# Designing a minibinder for a Haloarcula transcription regulator

The target is a transcription regulator from Haloarcula, possibly a single domain of it.

Target sequence: MTDLDGVEDDPDWAAFANLSPVAQTCLLVVEAHDGDGWRGLIAQKAQEGLDTSDRWVREQLSELEAKGLVEASGPNKRRETYSVTEDGHEVLAGMRDSLDRALGEDS

Starting binder sequence: MSERDRFIAELAELFSRLARLYRRIARRLARELRRRRRAGADPADVERVARRLATVRRWADRSQHTAEQHAEALARRAQ

Computed backbone of the complex, before any changes:
Amino acid sequence: MTDLDGVEDDPDWAAFANLSPVAQTCLLVVEAHDGDGWRGLIAQKAQEGLDTSDRWVREQLSELEAKGLVEASGPNKRRETYSVTEDGHEVLAGMRDSLDRALGEDS
Amino acid sequence: MSERDRFIAELAELFSRLARLYRRIARRLARELRRRRRAGADPADVERVARRLATVRRWADRSQHTAEQHAEALARRAQ
Repeated sequence: MTDLDGVEDDPDWAAFANLSPVAQTCLLVVEAHDGDGWRGLIAQKAQEGLDTSDRWVREQLSELEAKGLVEASGPNKRRETYSVTEDGHEVLAGMRDSLDRALGEDS
Repeated sequence: MSERDRFIAELAELFSRLARLYRRIARRLARELRRRRRAGADPADVERVARRLATVRRWADRSQHTAEQHAEALARRAQ
């Protein structure tokens, strides 16, 4: 077994890396607004840095929800706000831990 | 710098760091692939490493492009 066998299969950081760039951005936007961002706000914020369509951003947000990385909560669908789930936080922590190791080696 | 501009800059930096990390991993995988080919390793194992290398290169390329998109968006807002 090589020391690289887990690169693609590491569930934490590989899970982040396997998301589309728009989904990655959406997850980070949801984290930044933790429970305060409705679907339209998340889509707007993702589009501020990415040249993509509103429809595609909303589809990627739905994919994050389907994967269990974000969740919506509220009295009805029009009033739902988004937060990052425990699984979503693990994905982000895994990605950040990998970067911290690399950044420490490069600084 | 506005809060919005700061967030975009943070994302640009994050994706740039991810691209650098993935390039480092890809270099290690490329060395391993060359070693296995020279040693006449089992073709299935060689193909497995090659697929992993291609995947990590895709991650690096996408992360670099994403970083550039955020940096460009930030530059446009400064004008």

All structures here are modeled, so every effect on binding is a prediction rather than a measurement.

## Both helices and the target's nonpolar surface

Problem: What happens when the starting binder takes L21Y in helix 1 and W59R in helix 2?

Solution: The pair is computed to be favorable, and this candidate becomes the incumbent. Y21 keeps leucine's contacts with target S98 and L99 and also reaches W13 and A102. R59 gives up tryptophan's packing on target W13 and A14 but forms a salt bridge with D9 and a hydrogen bond to N18. A positive charge plausibly suits this acidic stretch, though neither mutation can be credited alone.

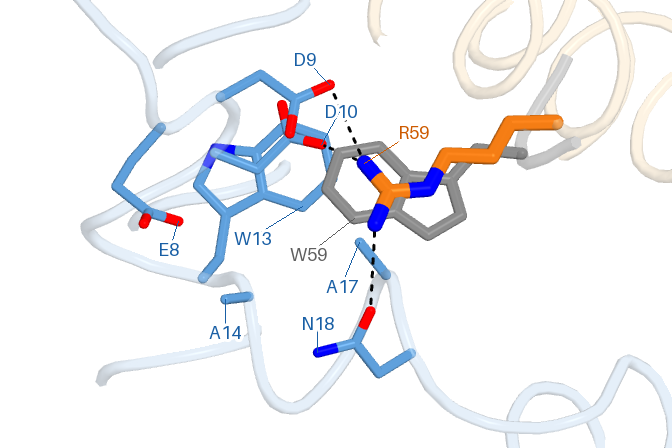
W59R beside target D9, W13, A17 and N18, with the old side chain gray, the new one orange and target residues blue. Dashes in these pictures mark polar contacts in a single prediction; the text counts only contacts that most of the models share.

Problem: How does the incumbent respond to L11M, Y21F and R62V?

Solution: This candidate is predicted to bind more weakly and is dropped. M11 still touches target L28, and V62 still touches P21. F21 trades target S98 for V7, while binder F15 loses L28 and binder H70 loses its hydrogen bond to T25. No single culprit stands out.

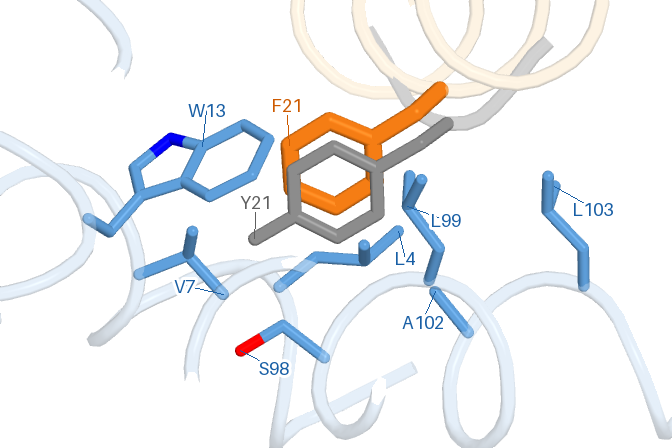
Y21F with target V7, W13, S98, L99 and A102.

Problem: What follows from F7M in helix 1, with R62K and R76N in helix 2?

Solution: The set is computed to be unfavorable, so the incumbent stays. F7 rests on target V29 and A32, whereas the flexible methionine shifts to H33 and K45. K62 loses arginine's contact with target P21, and N76 loses a marginal one with E48. Uncovering nonpolar surface may be the cost.

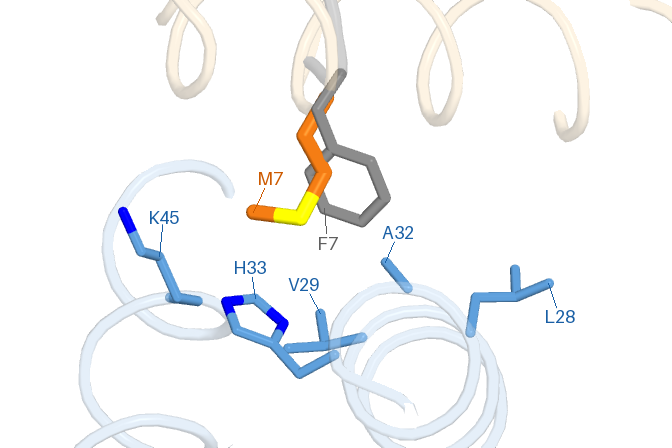
F7M with target V29, A32, H33 and K45.

Problem: Can helix 1 accommodate F7R and L18Y?

Solution: Together they are predicted to be severely damaging and are discarded. The model yields no reliable arrangement of the complex, so the new contacts are unknown. In the incumbent, F7 covers target V29 and A32, and L18 nestles among W13, F16, M95 and L99. A charge at the first site or a bulky polar ring at the second could disrupt this greasy surface.

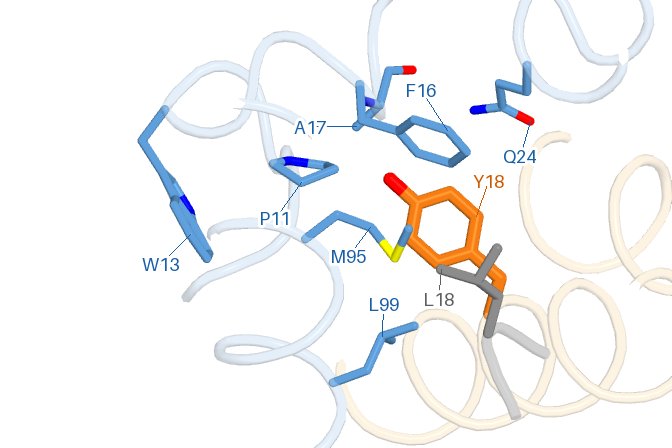
L18Y with target W13, F16, M95 and L99.

## Along helix 1 and across to helix 2

Problem: What do R4S, A12F and R20E, all in helix 1, do to binding?

Solution: The candidate is predicted to bind more tightly and becomes the incumbent, retaining Y21 and R59. R4 forms a salt bridge with target E48 but sits near the like-charged K45. Serine gives up the bridge and hydrogen-bonds to K45, perhaps relieving repulsion. Position 12 has no stable target contact before or after, and E20 touches target L103 as arginine does. The individual contributions remain unresolved.

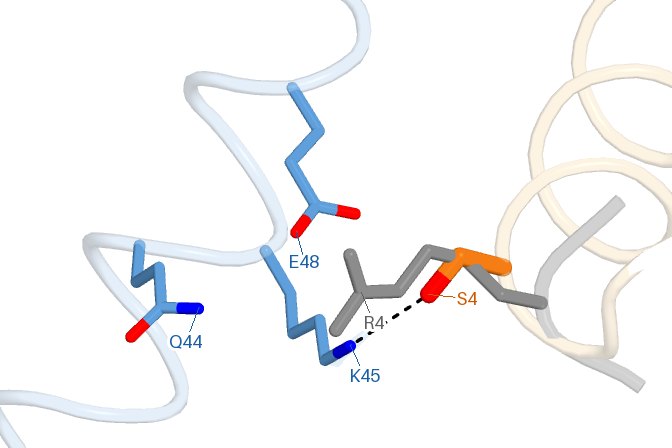
R4S with target Q44, K45 and E48.

Problem: How does a candidate with F7W, I25Q and R59K fare?

Solution: It is computed to be strongly unfavorable and is set aside. W7 keeps target V29 and A32 and adds L28, Q25 only grazes V7 and E8, and K59 preserves the hydrogen bond to N18. Elsewhere, binder F15, L18 and Y21 lose target L28, M95 and S98, respectively. The larger ring may shift helix 1, but that is an inference.

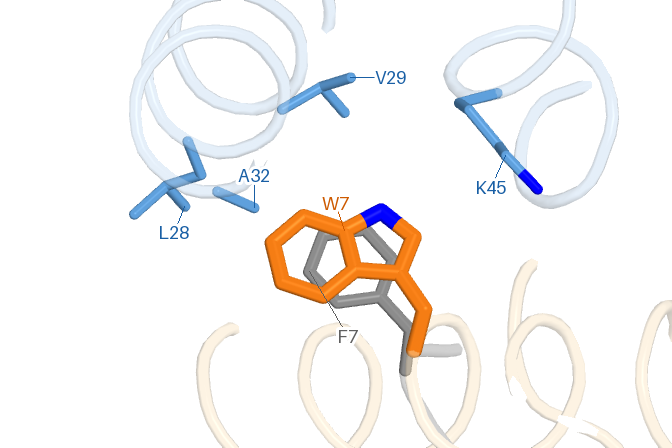
F7W with target L28, V29, A32 and K45.

Problem: What is the effect of F15H and R24L in helix 1?

Solution: Much weaker binding is predicted, and the incumbent stands. F15 lies against target Q24 and L28, whereas the smaller, more polar histidine only brushes P21, Q24 and T25. L24 cannot make arginine's hydrogen bond to the backbone of target A102, and it loses L103 too. Either loss could loosen the helix.

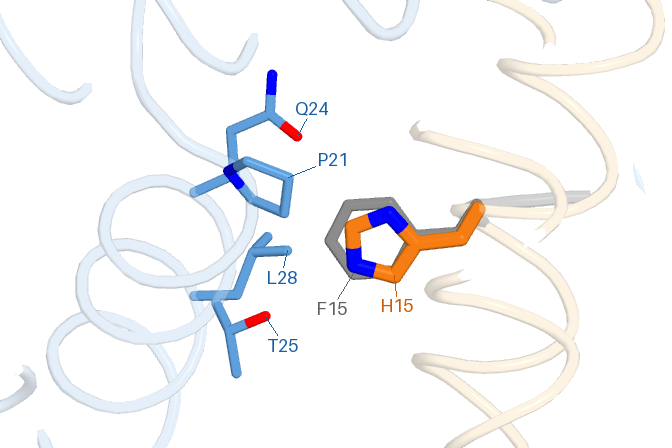
F15H with target P21, Q24, T25 and L28.

## Helix 2, the target's loops and the neighboring helices

Problem: What comes of R52Y and R77Q, near opposite ends of helix 2?

Solution: The mutations are predicted to be damaging and are not kept. R52 packs against target V7 and forms a salt bridge with D9. Tyrosine hydrogen-bonds to both and touches E8, while binder R59 takes up a bridge to D9. Q77 loses a faint contact with target E48. Despite the new bonds, removing positive charge may be costly against such an acidic target.

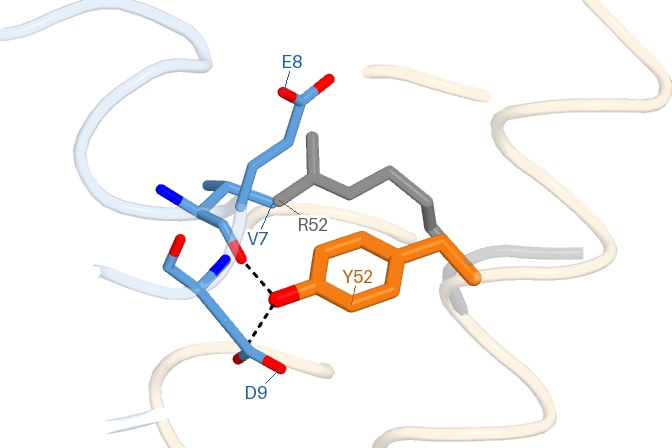
R52Y with target V7, E8 and D9.

Problem: How do S4H in helix 1 and H70Y in helix 2 affect the incumbent?

Solution: This pair is computed to be highly unfavorable and is dropped. H4 keeps the hydrogen bond to target K45 and adds packing on K45 and E48. Y70 adds target T25 to histidine's G49 and L50. However, binder I8, T66 and A73 lose target E48, P21 and G49, respectively, suggesting that the extra bulk displaces neighboring residues.

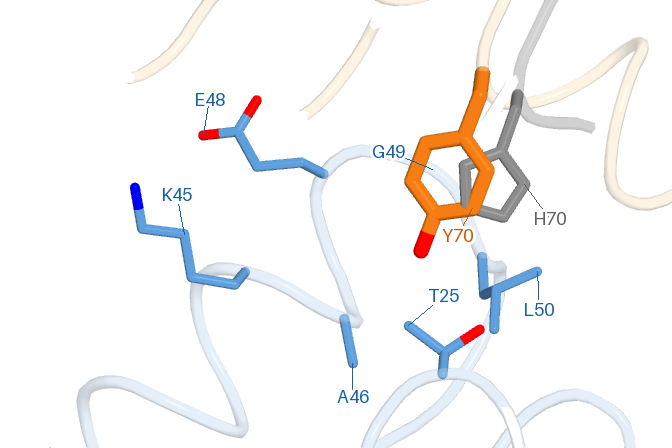
H70Y with target T25, G49 and L50.

Problem: What happens with F15Q and R17L in helix 1?

Solution: The candidate is predicted to bind far more weakly, leaving the incumbent in place. Q15 hydrogen-bonds to target Q24 but loses the ring's packing there and on L28. L17 retains target L103 but gives up L99, including a backbone hydrogen bond, and the salt bridge with D100. Each site seems to lose the chemistry its surroundings favor.

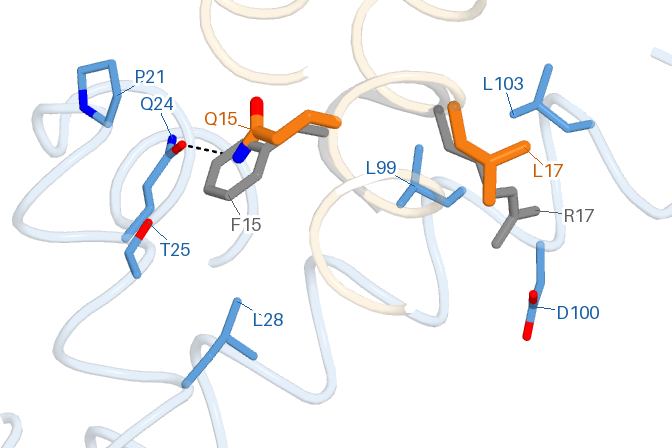
R17L and F15Q with target Q24, L28, L99, D100 and L103.

## The packing face of helix 1

Problem: What if helix 1 takes R36L along with Y21L, which restores the starting residue?

Solution: The combination is predicted to be tolerated, with no clear gain, so the incumbent keeps Y21. Leucine holds target W13, L99 and A102 but loses S98. Position 36 has no lasting target contact either way. Tyrosine therefore looks dispensable, although new salt bridges from binder R28 and R52 to target D5 and E8 may compensate.

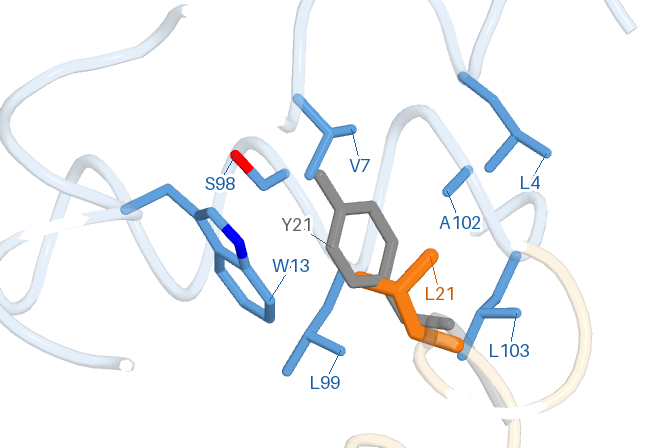
Y21L with target W13, S98, L99 and A102.

Problem: How does the binder fare with F7I, E20V and L29F?

Solution: The trio is computed to be unfavorable and is not adopted. I7 keeps target A32 but loses V29, V20 scarcely reaches L103, and F29 loses leucine's contact with V7. Packing thins at each site, so hydrophobicity without the matching shape appears insufficient.

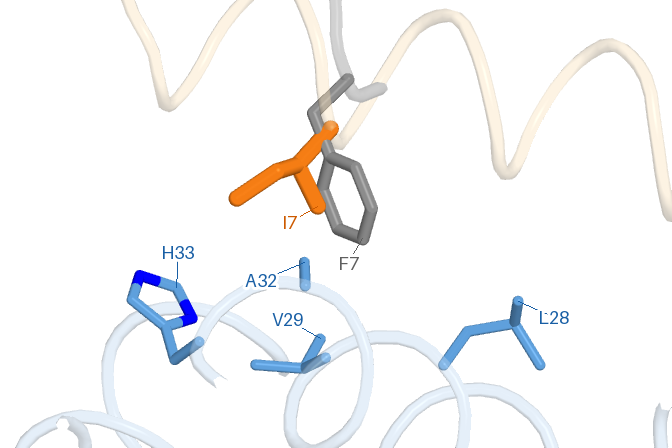
F7I with target L28, V29, A32 and H33.

Problem: What results from L11F and L29V in helix 1, with A73T in helix 2?

Solution: Weaker binding is predicted, so the incumbent remains. F11 extends beyond target L28 to T25 and V29, while binder F7 loses V29. The rings may compete for the same space. Binder V29 and T73 preserve their predecessors' contacts with target V7 and G49.

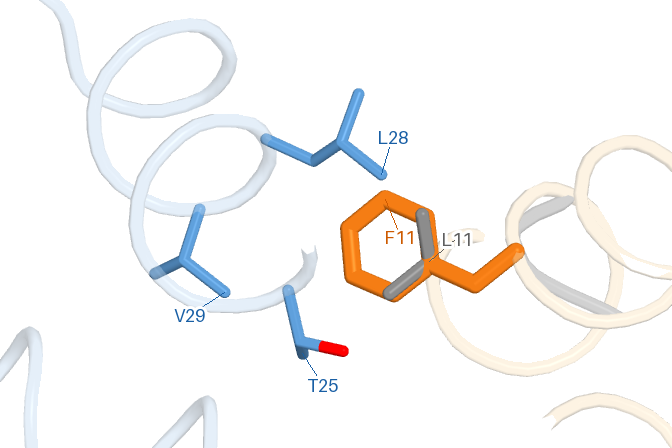
L11F with target T25, L28 and V29.

Problem: What do the adjacent mutations Y21F and Y22E do?

Solution: They are predicted to be tolerated, leaving binding about level and the incumbent unchanged. F21 keeps all of tyrosine's partners and adds target L4 and V7, while E22 still touches W13. The hydroxyl at position 21 seems unnecessary, which hints that L11M or R62V lies behind the earlier decline with Y21F.

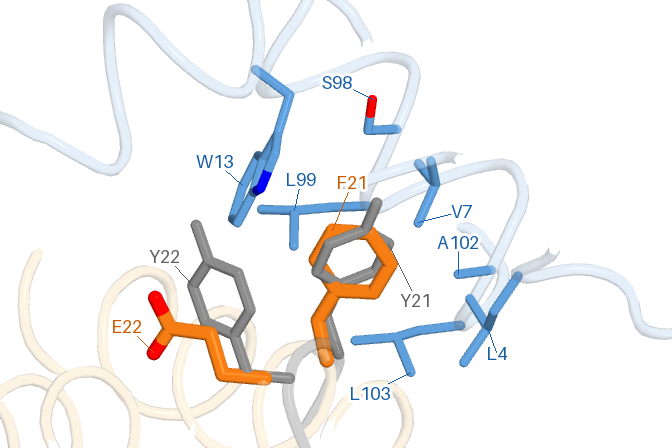
Y21F and Y22E with target L4, V7, W13, S98, L99 and A102.

## Around target M95 to L103

Problem: How does helix 1 respond to R17A and R28H?

Solution: This candidate is computed to be unfavorable and is left behind. A17 still touches target L99 but loses the hydrogen bond to its backbone, the packing on L103 and the salt bridge with D100. H28 exchanges glancing contacts with target G6 and V7 for packing on L4. As with R17L, losing arginine's reach and charge is a plausible cause.

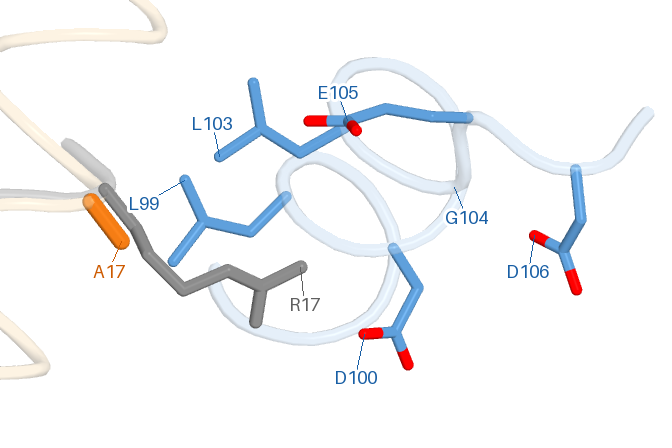
R17A with target L99, D100 and L103.

Problem: What is the effect of L14V in helix 1 and A73L in helix 2?

Solution: The pair is predicted to be very damaging and is not carried forward. L14 spans target L28 and M95, whereas the shorter valine reaches only L28, and binder L18 also loses M95. L73 meets target E48 instead of G49, and binder I8 loses E48. A gap at one site and crowding at the other may both contribute.

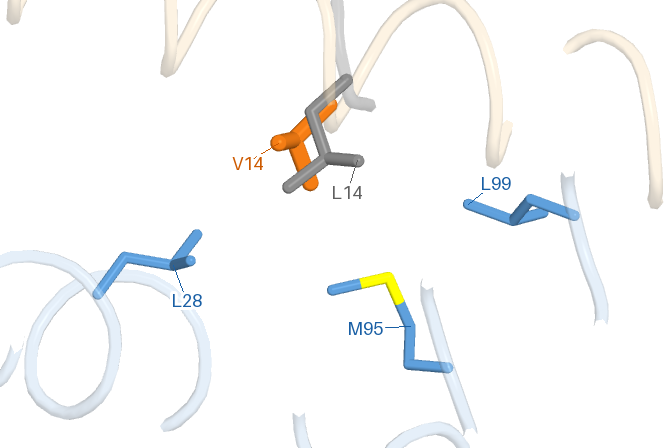
L14V with target L28, M95 and L99.

## What this target wants from a binder

The best design overall carries R4S, A12F, R20E, L21Y and W59R. It is predicted to bind more tightly than the starting binder, and its interface is modeled with confidence.

Final binder sequence: MSESDRFIAELFELFSRLAEYYRRIARRLARELRRRRRAGADPADVERVARRLATVRRRADRSQHTAEQHAEALARRAQ

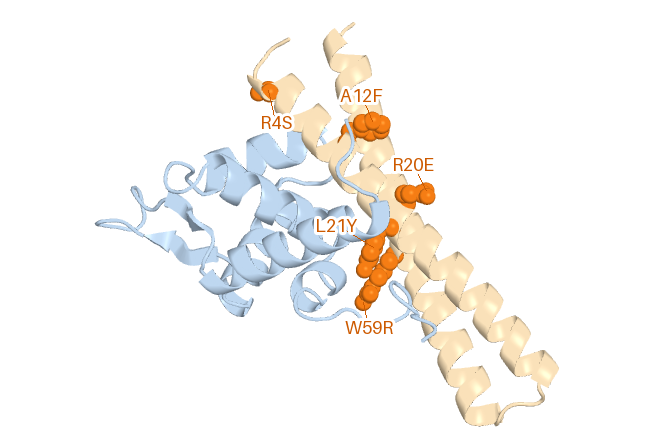
The whole final complex, with the target pale blue, the binder pale orange and side chains that differ from the start as orange spheres.

Because the mutations come in groups, preferences at single positions are inferences. The predictions favor a closely fitted nonpolar face on helix 1: phenylalanine at 7 and 15 and leucine at 11, 14 and 18, covering target W13, F16, L28, V29, A32, M95 and L99. Position 21 appears to accept leucine, phenylalanine or tyrosine.

Around that core, they favor arginine at 17 for target D100, at 24 for the A102 backbone, and at 52 and 59 near D9 and N18. Small serine at 4 suits target K45, while binder H70 and A73 fit against the loop around G49.

The predictions argue against putting polar groups in the core, resizing its side chains, removing those arginines or adding bulk near target E48 and G49, even when a mutation brings new contacts.